The target was the DUF2384 domain-containing protein from Rhizobacter sp.

Target sequence: MSLEPSTAEPDGLRRDSVTPESDEGIRRVPSDRDFVAMRVGYRATGGIARGDDLARLLEDMQRGDVSTLARLIASGAVFGFDWHGSFWVPMFQFELSDLSVKPLVRQVQTELAQVFDGWTIAVWFAQRNSWLDEQRPVDLLDTHRSAVLYAAWADRLIASG

Starting minibinder: RRRRFARSRRDLELARLEIILRFLLRFFNRNSGSSGSSSRSRRMRLAAVILEVLELFAAMARR

In silico complex, binder last:
């Protein structure tokens, strides 16, 4: 109830006077609860890492240097999001055995980055998806690649309106 | 005159490039005190990527 500070009018139990322009006011900054949910949602698939730590991990494993990571991010082969000034990367994008990048990520990002920012793409991978029988894209990435791509394409079309 | 903007592909890409640039610059600046020839080589390669991102940003902003 009081989660909505507007009780009736200002904090609204049923705030229903939203105009179409309010769609442009989509959440710009994730809440602390949203970030916790993000970390929990990725826990089983390698978690999320700060970009600084990932760069050191790549160097420690002799899979590249910091410029390698920078190029992957800039090209769209790897995505991440900003949280409170730090850049975060969901680790499912890498094969954990050798830290190679999974190619499907670029294909999904090519579709979804047209309509979603990096945070929303991270949410998309971690949430149950109706095109995937209520399974999460991140859980099907390695085993149902065509289905994940179809879901990304379909959700891009829906978000395009 | 009231535009829902978001021809959001351009704006999304600019925002993405800005976030990437901020990360790379922070990482570059954090390592600027590192010594050693391999550290200097890493910084030079990173600087090259930063310049590429700046050019991508400028090109997209001109659209």
């Amino acid at each position: 109830m009081s989660l909505e500070p507007s009780t009736a009018e200002p904090d609204g139990l049923r705030r229903d006077s939203v105009t179409p322009e309010s769609d442009e006011g989509i959440r710009r900054v994730p809440s602390d609860r949203d970030f916790v949910a993000m970390r929990v949602g990725y826990r089983a698939t390698g978690g999320i890492a700060r970009g600084d730590d990932l760069a050191r991990l790549l160097e420690d494993m002799q899979r590249g240097d910091v410029s390698t990571l920078a190029r992957l991010i800039a090209s769209g082969a790897v995505f991440g999001f900003d949280w409170h000034g730090s850049f975060w990367v969901p680790m499912f994008q890498f094969e954990l055995s050798d830290l190679s990048v999974k190619p499907l990520v670029r294909q999904v990002q090519t579709e979804l980055a047209q309509v979603f920012d990096g945070w929303t793409i991270a949410v998309w991978f971690a949430q149950r998806n109706s095109w995937l029988d209520e399974q999460r894209p991140v859980d099907l990435l390695d085993t149902h690649r065509s289905a994940v791509l179809y879901a990304a394409w379909a959700d891009r079309l829906i978000a395009s309106g | 005159r009231r535009r829902r903007f978001a021809r959001s592909r351009r704006d999304l890409e600019l925002a993405r490039l800005e976030i990437i640039l901020r990360f790379l610059l922070r990482f570059f600046n954090r390592n600027s005190g590192s010594s050693g020839s391999s550290s200097r080589s890493r910084r030079m390669r990173l600087a090259a990527v930063i310049l590429e991102v700046l050019e991508l940003f400028a090109a997209m902003a001109r659209r």

All structures here were modeled, so every effect on binding is a prediction rather than a measurement.

Round 1 made the edits Ser41Glu and Arg42Lys in the binder's second helix, giving a better predicted binder that became the working design. Lys42 kept arginine's salt bridge to the target's Glu59 but left Asp65, while position 41 stayed out of contact. The binder's Phe23 also reached target Val66, and its Leu46 gained a backbone hydrogen bond with target Ser67, suggesting a closer fit.

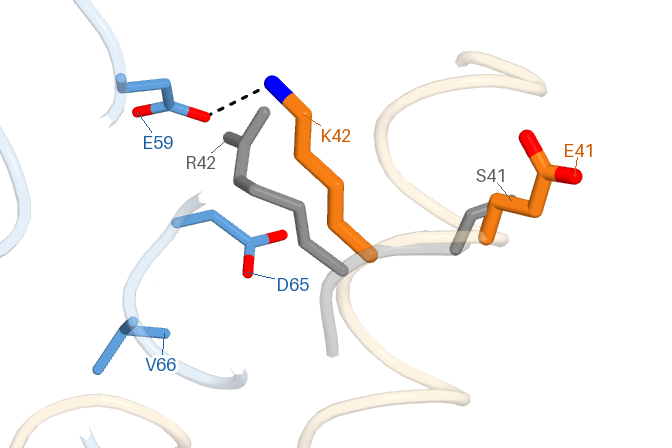
Arg42Lys and Ser41Glu, with old side chains in gray, new ones in orange, and target Glu59, Asp65 and Val66 in blue. Each close-up shows one of several predicted models, with close polar atoms joined by dashes; the text goes by what most predictions agree on, which may be fewer bonds.

Round 2, Arg45Glu with Leu46Ile, was predicted to be very harmful and was dropped. The binder could no longer be placed reliably. Arg45 had paired with the target's Asp65, which glutamate would probably repel, and branching near the backbone at 46 may have disturbed leucine's fit against target Val66.

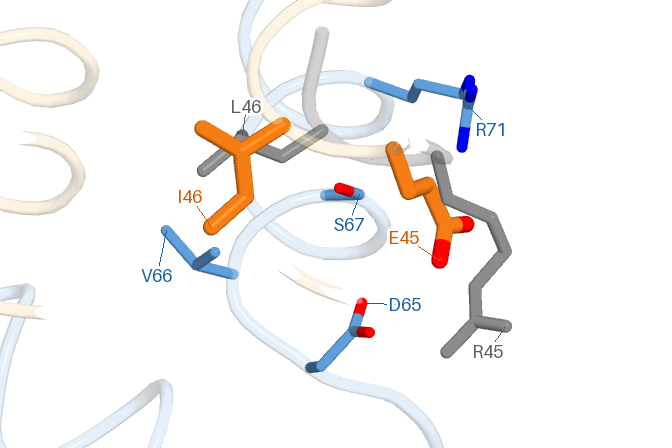
Arg45Glu and Leu46Ile with target Asp65, Val66, Ser67 and Arg71.

In round 3, Arg4Tyr and Arg16Phe in the first helix were expected to reduce affinity sharply. No dependable binding mode emerged, and neither was kept. Arg4 had no lasting contact, but Arg16 had donated hydrogen bonds to the backbone of the target's Ile73 and Ala74. Phenylalanine cannot do that, making it the likelier cause.

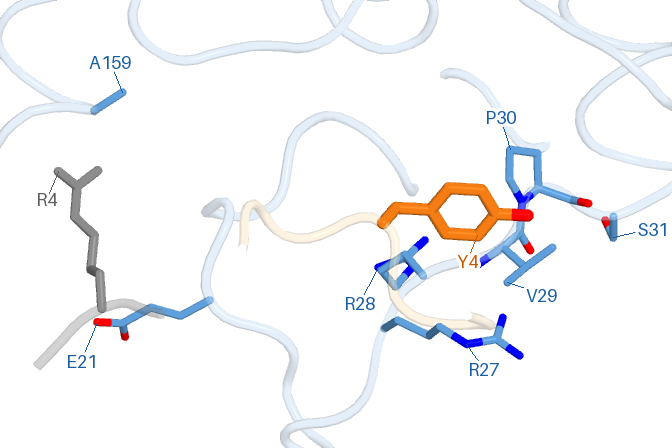
Arg4Tyr, laid onto the earlier pose, near target Glu21, Arg27, Arg28 and Pro30.

Round 4 combined Arg16Lys and Arg22His, which badly underperformed in silico and were discarded. The complex became uncertain. Lysine retains the charge at 16 but lacks arginine's reach and spread of hydrogen-bond donors, while mostly neutral histidine would weaken Arg22's salt bridge to the target's Asp82. Either could have been responsible.

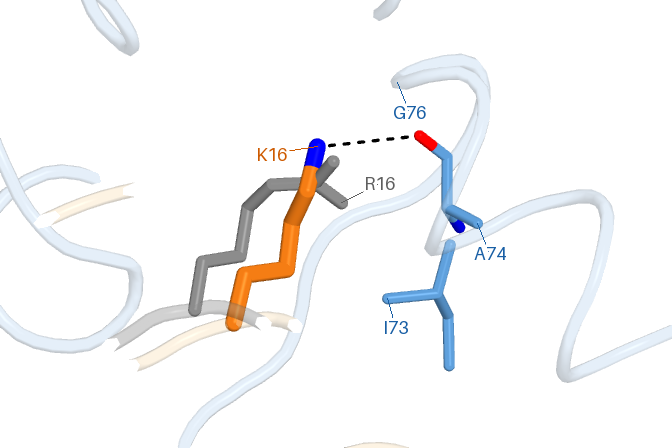
Arg16Lys beside target Ile73, Ala74 and Gly76.

Round 5's Arg9Glu and Val49Met left the design far less likely to bind, by the model, and were rejected. Arg9 had hydrogen-bonded to the target's Gln114, and Val49 had nestled against target Ser67, Ala70 and Arg71. With no trustworthy placement to inspect, charge reversal at 9 and crowding at 49 were both plausible explanations.

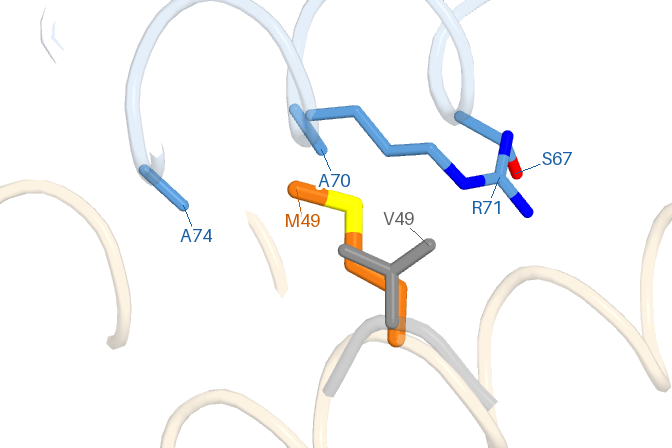
Val49Met, laid onto the earlier pose, with target Ser67, Ala70, Arg71 and Ala74.

Round 6 tried Arg30His and Leu46Phe, a poorer predicted binder that was set aside. His30 lost the salt bridge to the target's Asp52, and Phe46 lost leucine's contacts with target Val66 and Ser67. The binder shifted, separating its Lys42 from target Glu59 and its Val49 from target Ala70 and Arg71. New contacts, binder Ile20 with target Ala74 and binder Asn31 with target Arg56, apparently did not compensate.

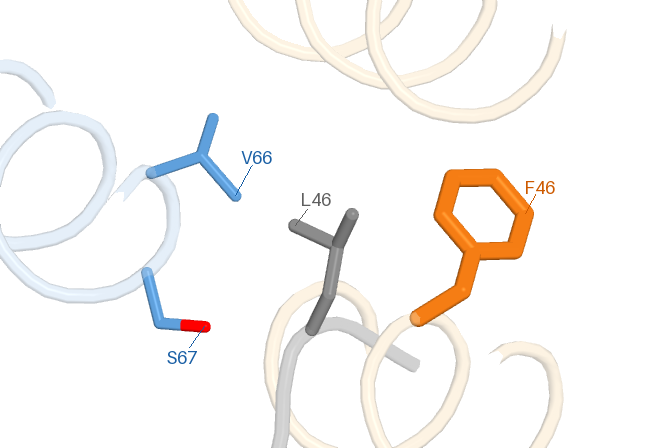
Leu46Phe next to target Val66 and Ser67.

In round 7, Arg26Phe and Arg30Asn were predicted to be strongly harmful and were not retained. The model found no convincing arrangement. Phenylalanine could not replace Arg26's hydrogen bond to the backbone of the target's Gly85, nor could neutral asparagine form a salt bridge with target Asp52, so the first helix probably lost polar anchoring.

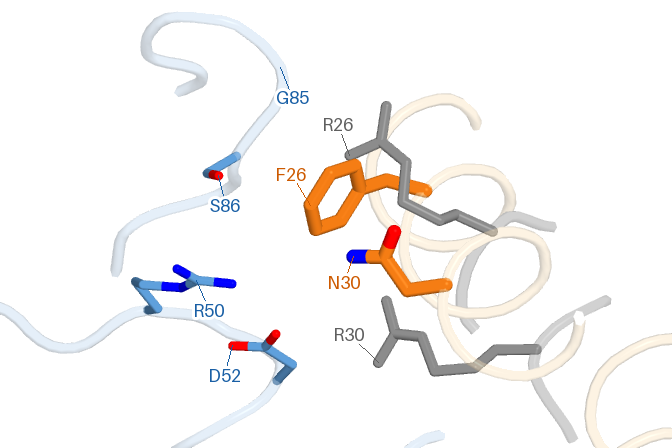
Arg26Phe and Arg30Asn with target Arg50, Asp52, Gly85 and Ser86.

Round 8 introduced Ala15Gln and Phe27Tyr, which together were expected to enhance affinity and joined the working design. Gln15 just grazed the target's Asp117, where alanine had made no contact. Tyr27 lay against target Asp52, Ala55 and Val66, as phenylalanine had. Its hydroxyl may suit that partly polar patch, but the contacts did not clearly explain the gain.

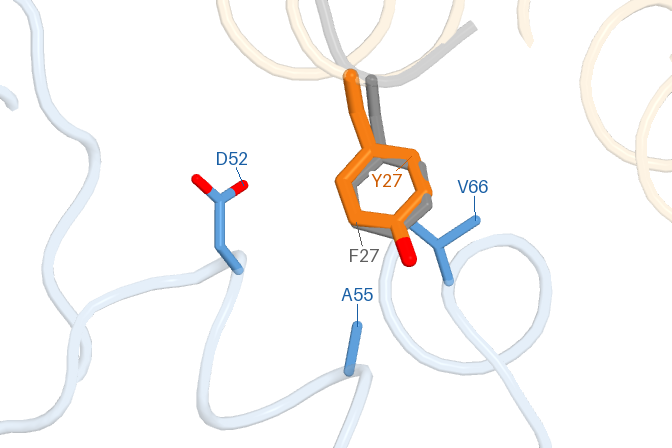
Phe27Tyr against target Asp52, Ala55 and Val66.

Round 9, Ser8Val with Glu18Ala, outperformed the working design in silico and replaced it. Neither original residue had engaged the target. Val8 now brushed target Gln114, Ala18 remained out of contact, and the binder's Phe5 came to rest on target Ser160. The extra nonpolar contact may have helped, as might alanine's preference for helices.

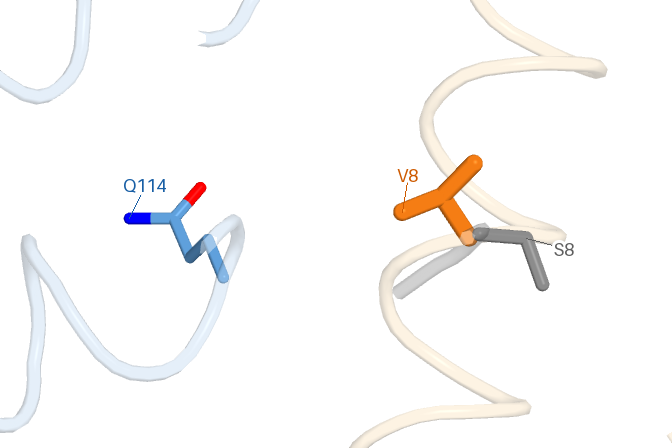
Ser8Val near target Gln114.

Round 10 paired Ile20Val with Phe23Ser, yielding a much poorer predicted binder that was abandoned. Its position on the target was unresolved. Phe23 had been seated among the target's Gly51, Asp52, Val66, Leu69 and Phe87, with Ile20 against target Ile73. Shrinking both, especially replacing the ring with a small polar group, presumably hollowed out the hydrophobic center.

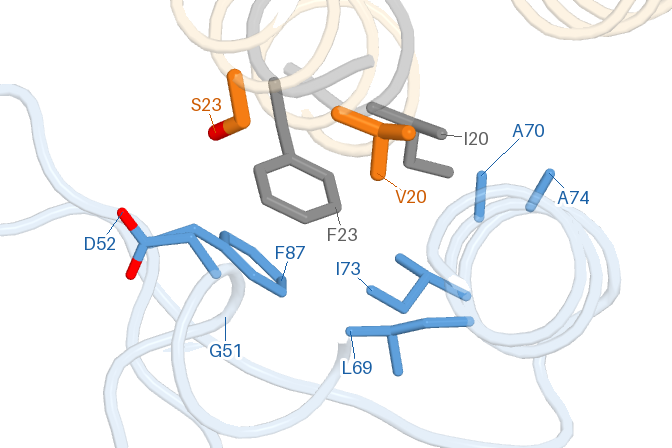
Phe23Ser and Ile20Val with target Gly51, Leu69, Ile73 and Phe87.

With Arg26Phe and Val49His, round 11 was expected to reduce affinity greatly, and the working design stood. No reliable complex was obtained. Arg26 could again have been the key loss, since it had bonded to the target's Gly85 backbone. However, histidine was also a bulky, polar substitute for Val49 beside target Ser67.

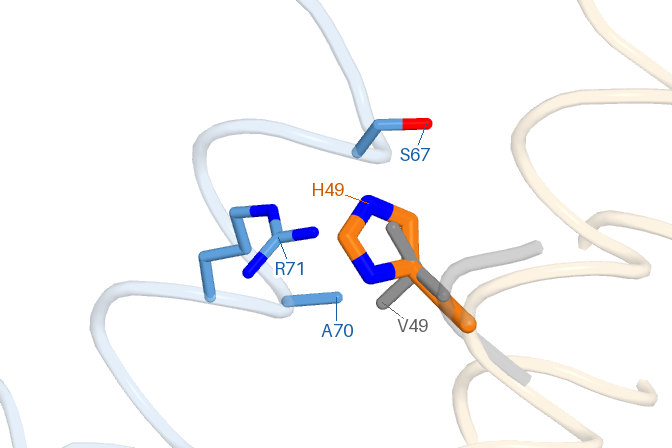
Val49His with target Ser67, Ala70 and Arg71.

Round 12 tested Arg16His and Leu24Asn, which were much less likely to bind, by the model, and were dropped. The binding mode was again unclear. Histidine was probably too short to reach the backbone of the target's Ile73 and Ala74, and asparagine put a polar amide where Leu24 had covered target Ala70.

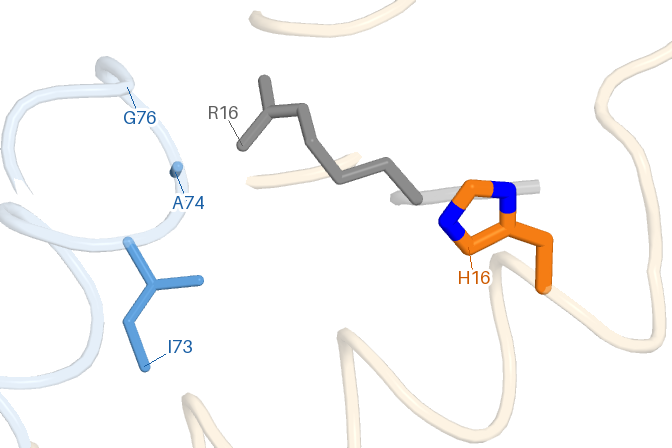
Arg16His, laid onto the earlier pose, beside target Ile73, Ala74 and Gly76.

In round 13, Ile20Leu and Lys42Phe were predicted to be helpful and entered the working design. Isoleucine had touched only the target's Ile73, whereas Leu20 also covered Ala70 and Ala74. Phe42 traded the salt bridge with target Glu59 for contact with target Val66, and the binder's Arg22 re-formed its bridge to target Asp82. Broader hydrophobic coverage seemed to outweigh the lost charge pair.

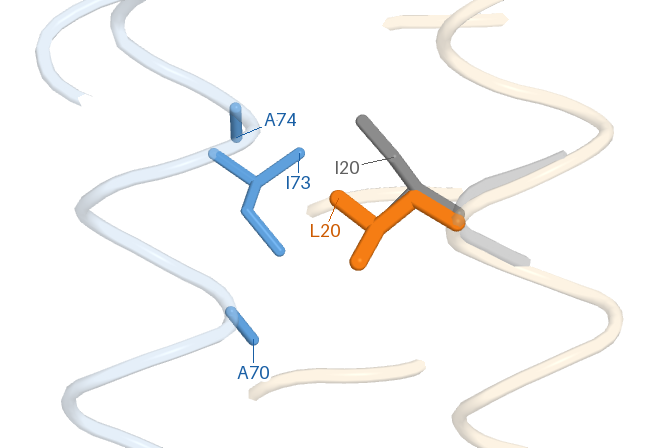
Ile20Leu against target Ala70, Ile73 and Ala74.

Round 14, Leu20Ile with Asn29Gly, underperformed heavily in silico and was rejected. Ile20 held the target's Ile73 and Ala74 but lost Ala70. The binder's Phe42 and Leu46 left target Val66, which met binder Phe28 instead, while binder Glu52 and Leu56 settled against target Arg71. Position 29 made no contact in either form, but glycine may have loosened the helix and encouraged this rearrangement.

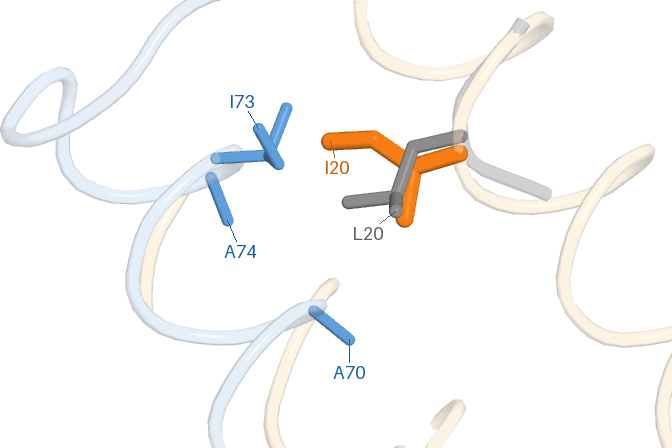
Leu20Ile with target Ala70, Ile73 and Ala74.

Round 15 put Leu20Ile together with Val49Ala, which was predicted to be very harmful and was not adopted. This time Ile20 lost the target's Ala74, and Ala49 retained target Ser67 but not Ala70 or Arg71. Both edits thinned the cover over the same target helix. Earlier working designs had tolerated Ile20, so the smaller residue at 49 probably contributed.

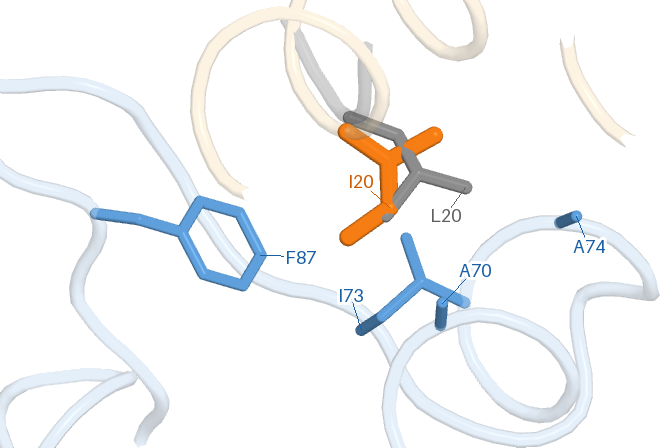
Leu20Ile with target Ala70, Ile73, Ala74 and Phe87.

Round 16's Arg4Thr and Arg45Lys were predicted to be harmless but no improvement, so the working design was unchanged. Thr4 gave up a salt bridge that Arg4 had by then formed with the target's Asp23. Lys45 preserved the bridge to target Asp65 and also touched target Ser67. This suggested that the Asp23 pairing was dispensable and that either basic residue could serve at 45.

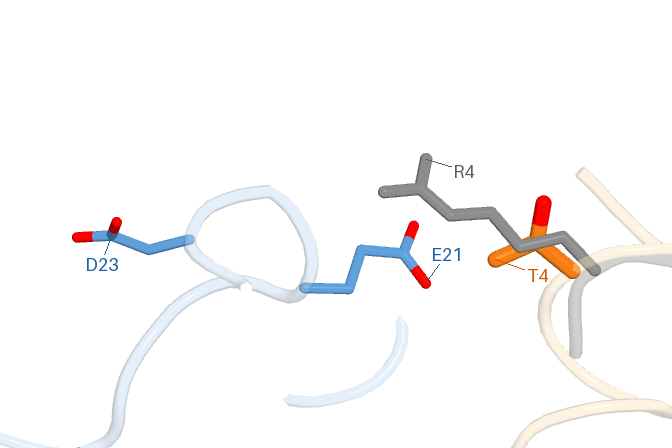
Arg4Thr near target Glu21 and Asp23.

The best design came from round 13 and was a far better predicted binder than the start, with a confidently modeled interface. It carried Ser8Val, Ala15Gln, Glu18Ala, Ile20Leu, Phe27Tyr, Ser41Glu and Arg42Phe.

Final sequence: RRRRFARVRRDLELQRLAILLRFLLRYFNRNSGSSGSSSREFRMRLAAVILEVLELFAAMARR

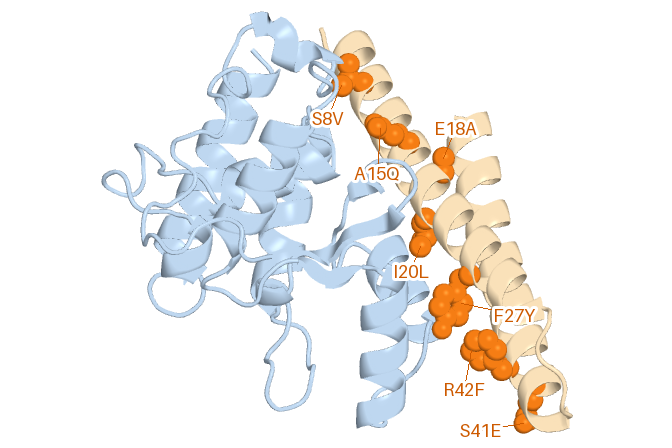
The final complex, with the target in pale blue, the binder in pale orange and side chains that differ from the start as orange spheres.

Because edits always came in pairs, preferences at single positions remained inferences. The predictions favored a hydrophobic center over the target's Val66, Leu69, Ala70, Ile73, Ala74 and Phe87. On the binder, that meant aromatic rings at 23, 27 and 42, leucines at 20, 24 and 46, and a compact valine at 49. Around it they favored arginines at binder positions 16 and 26 for the target's backbone at Ile73, Ala74 and Gly85, and positive charges at binder 22, 30 and 45 for target Asp82, Asp52 and Asp65. Binder Arg9 and Leu12 extended the interface to target Gln114 through Asp117, while the salt bridges to target Glu59 and Asp23 appeared expendable. The predictions argued against replacing Arg16 or Arg26, removing or reversing the charges facing Asp82, Asp52 and Asp65, shrinking the central side chains or making them polar, resizing Val49, and placing glycine within the first helix.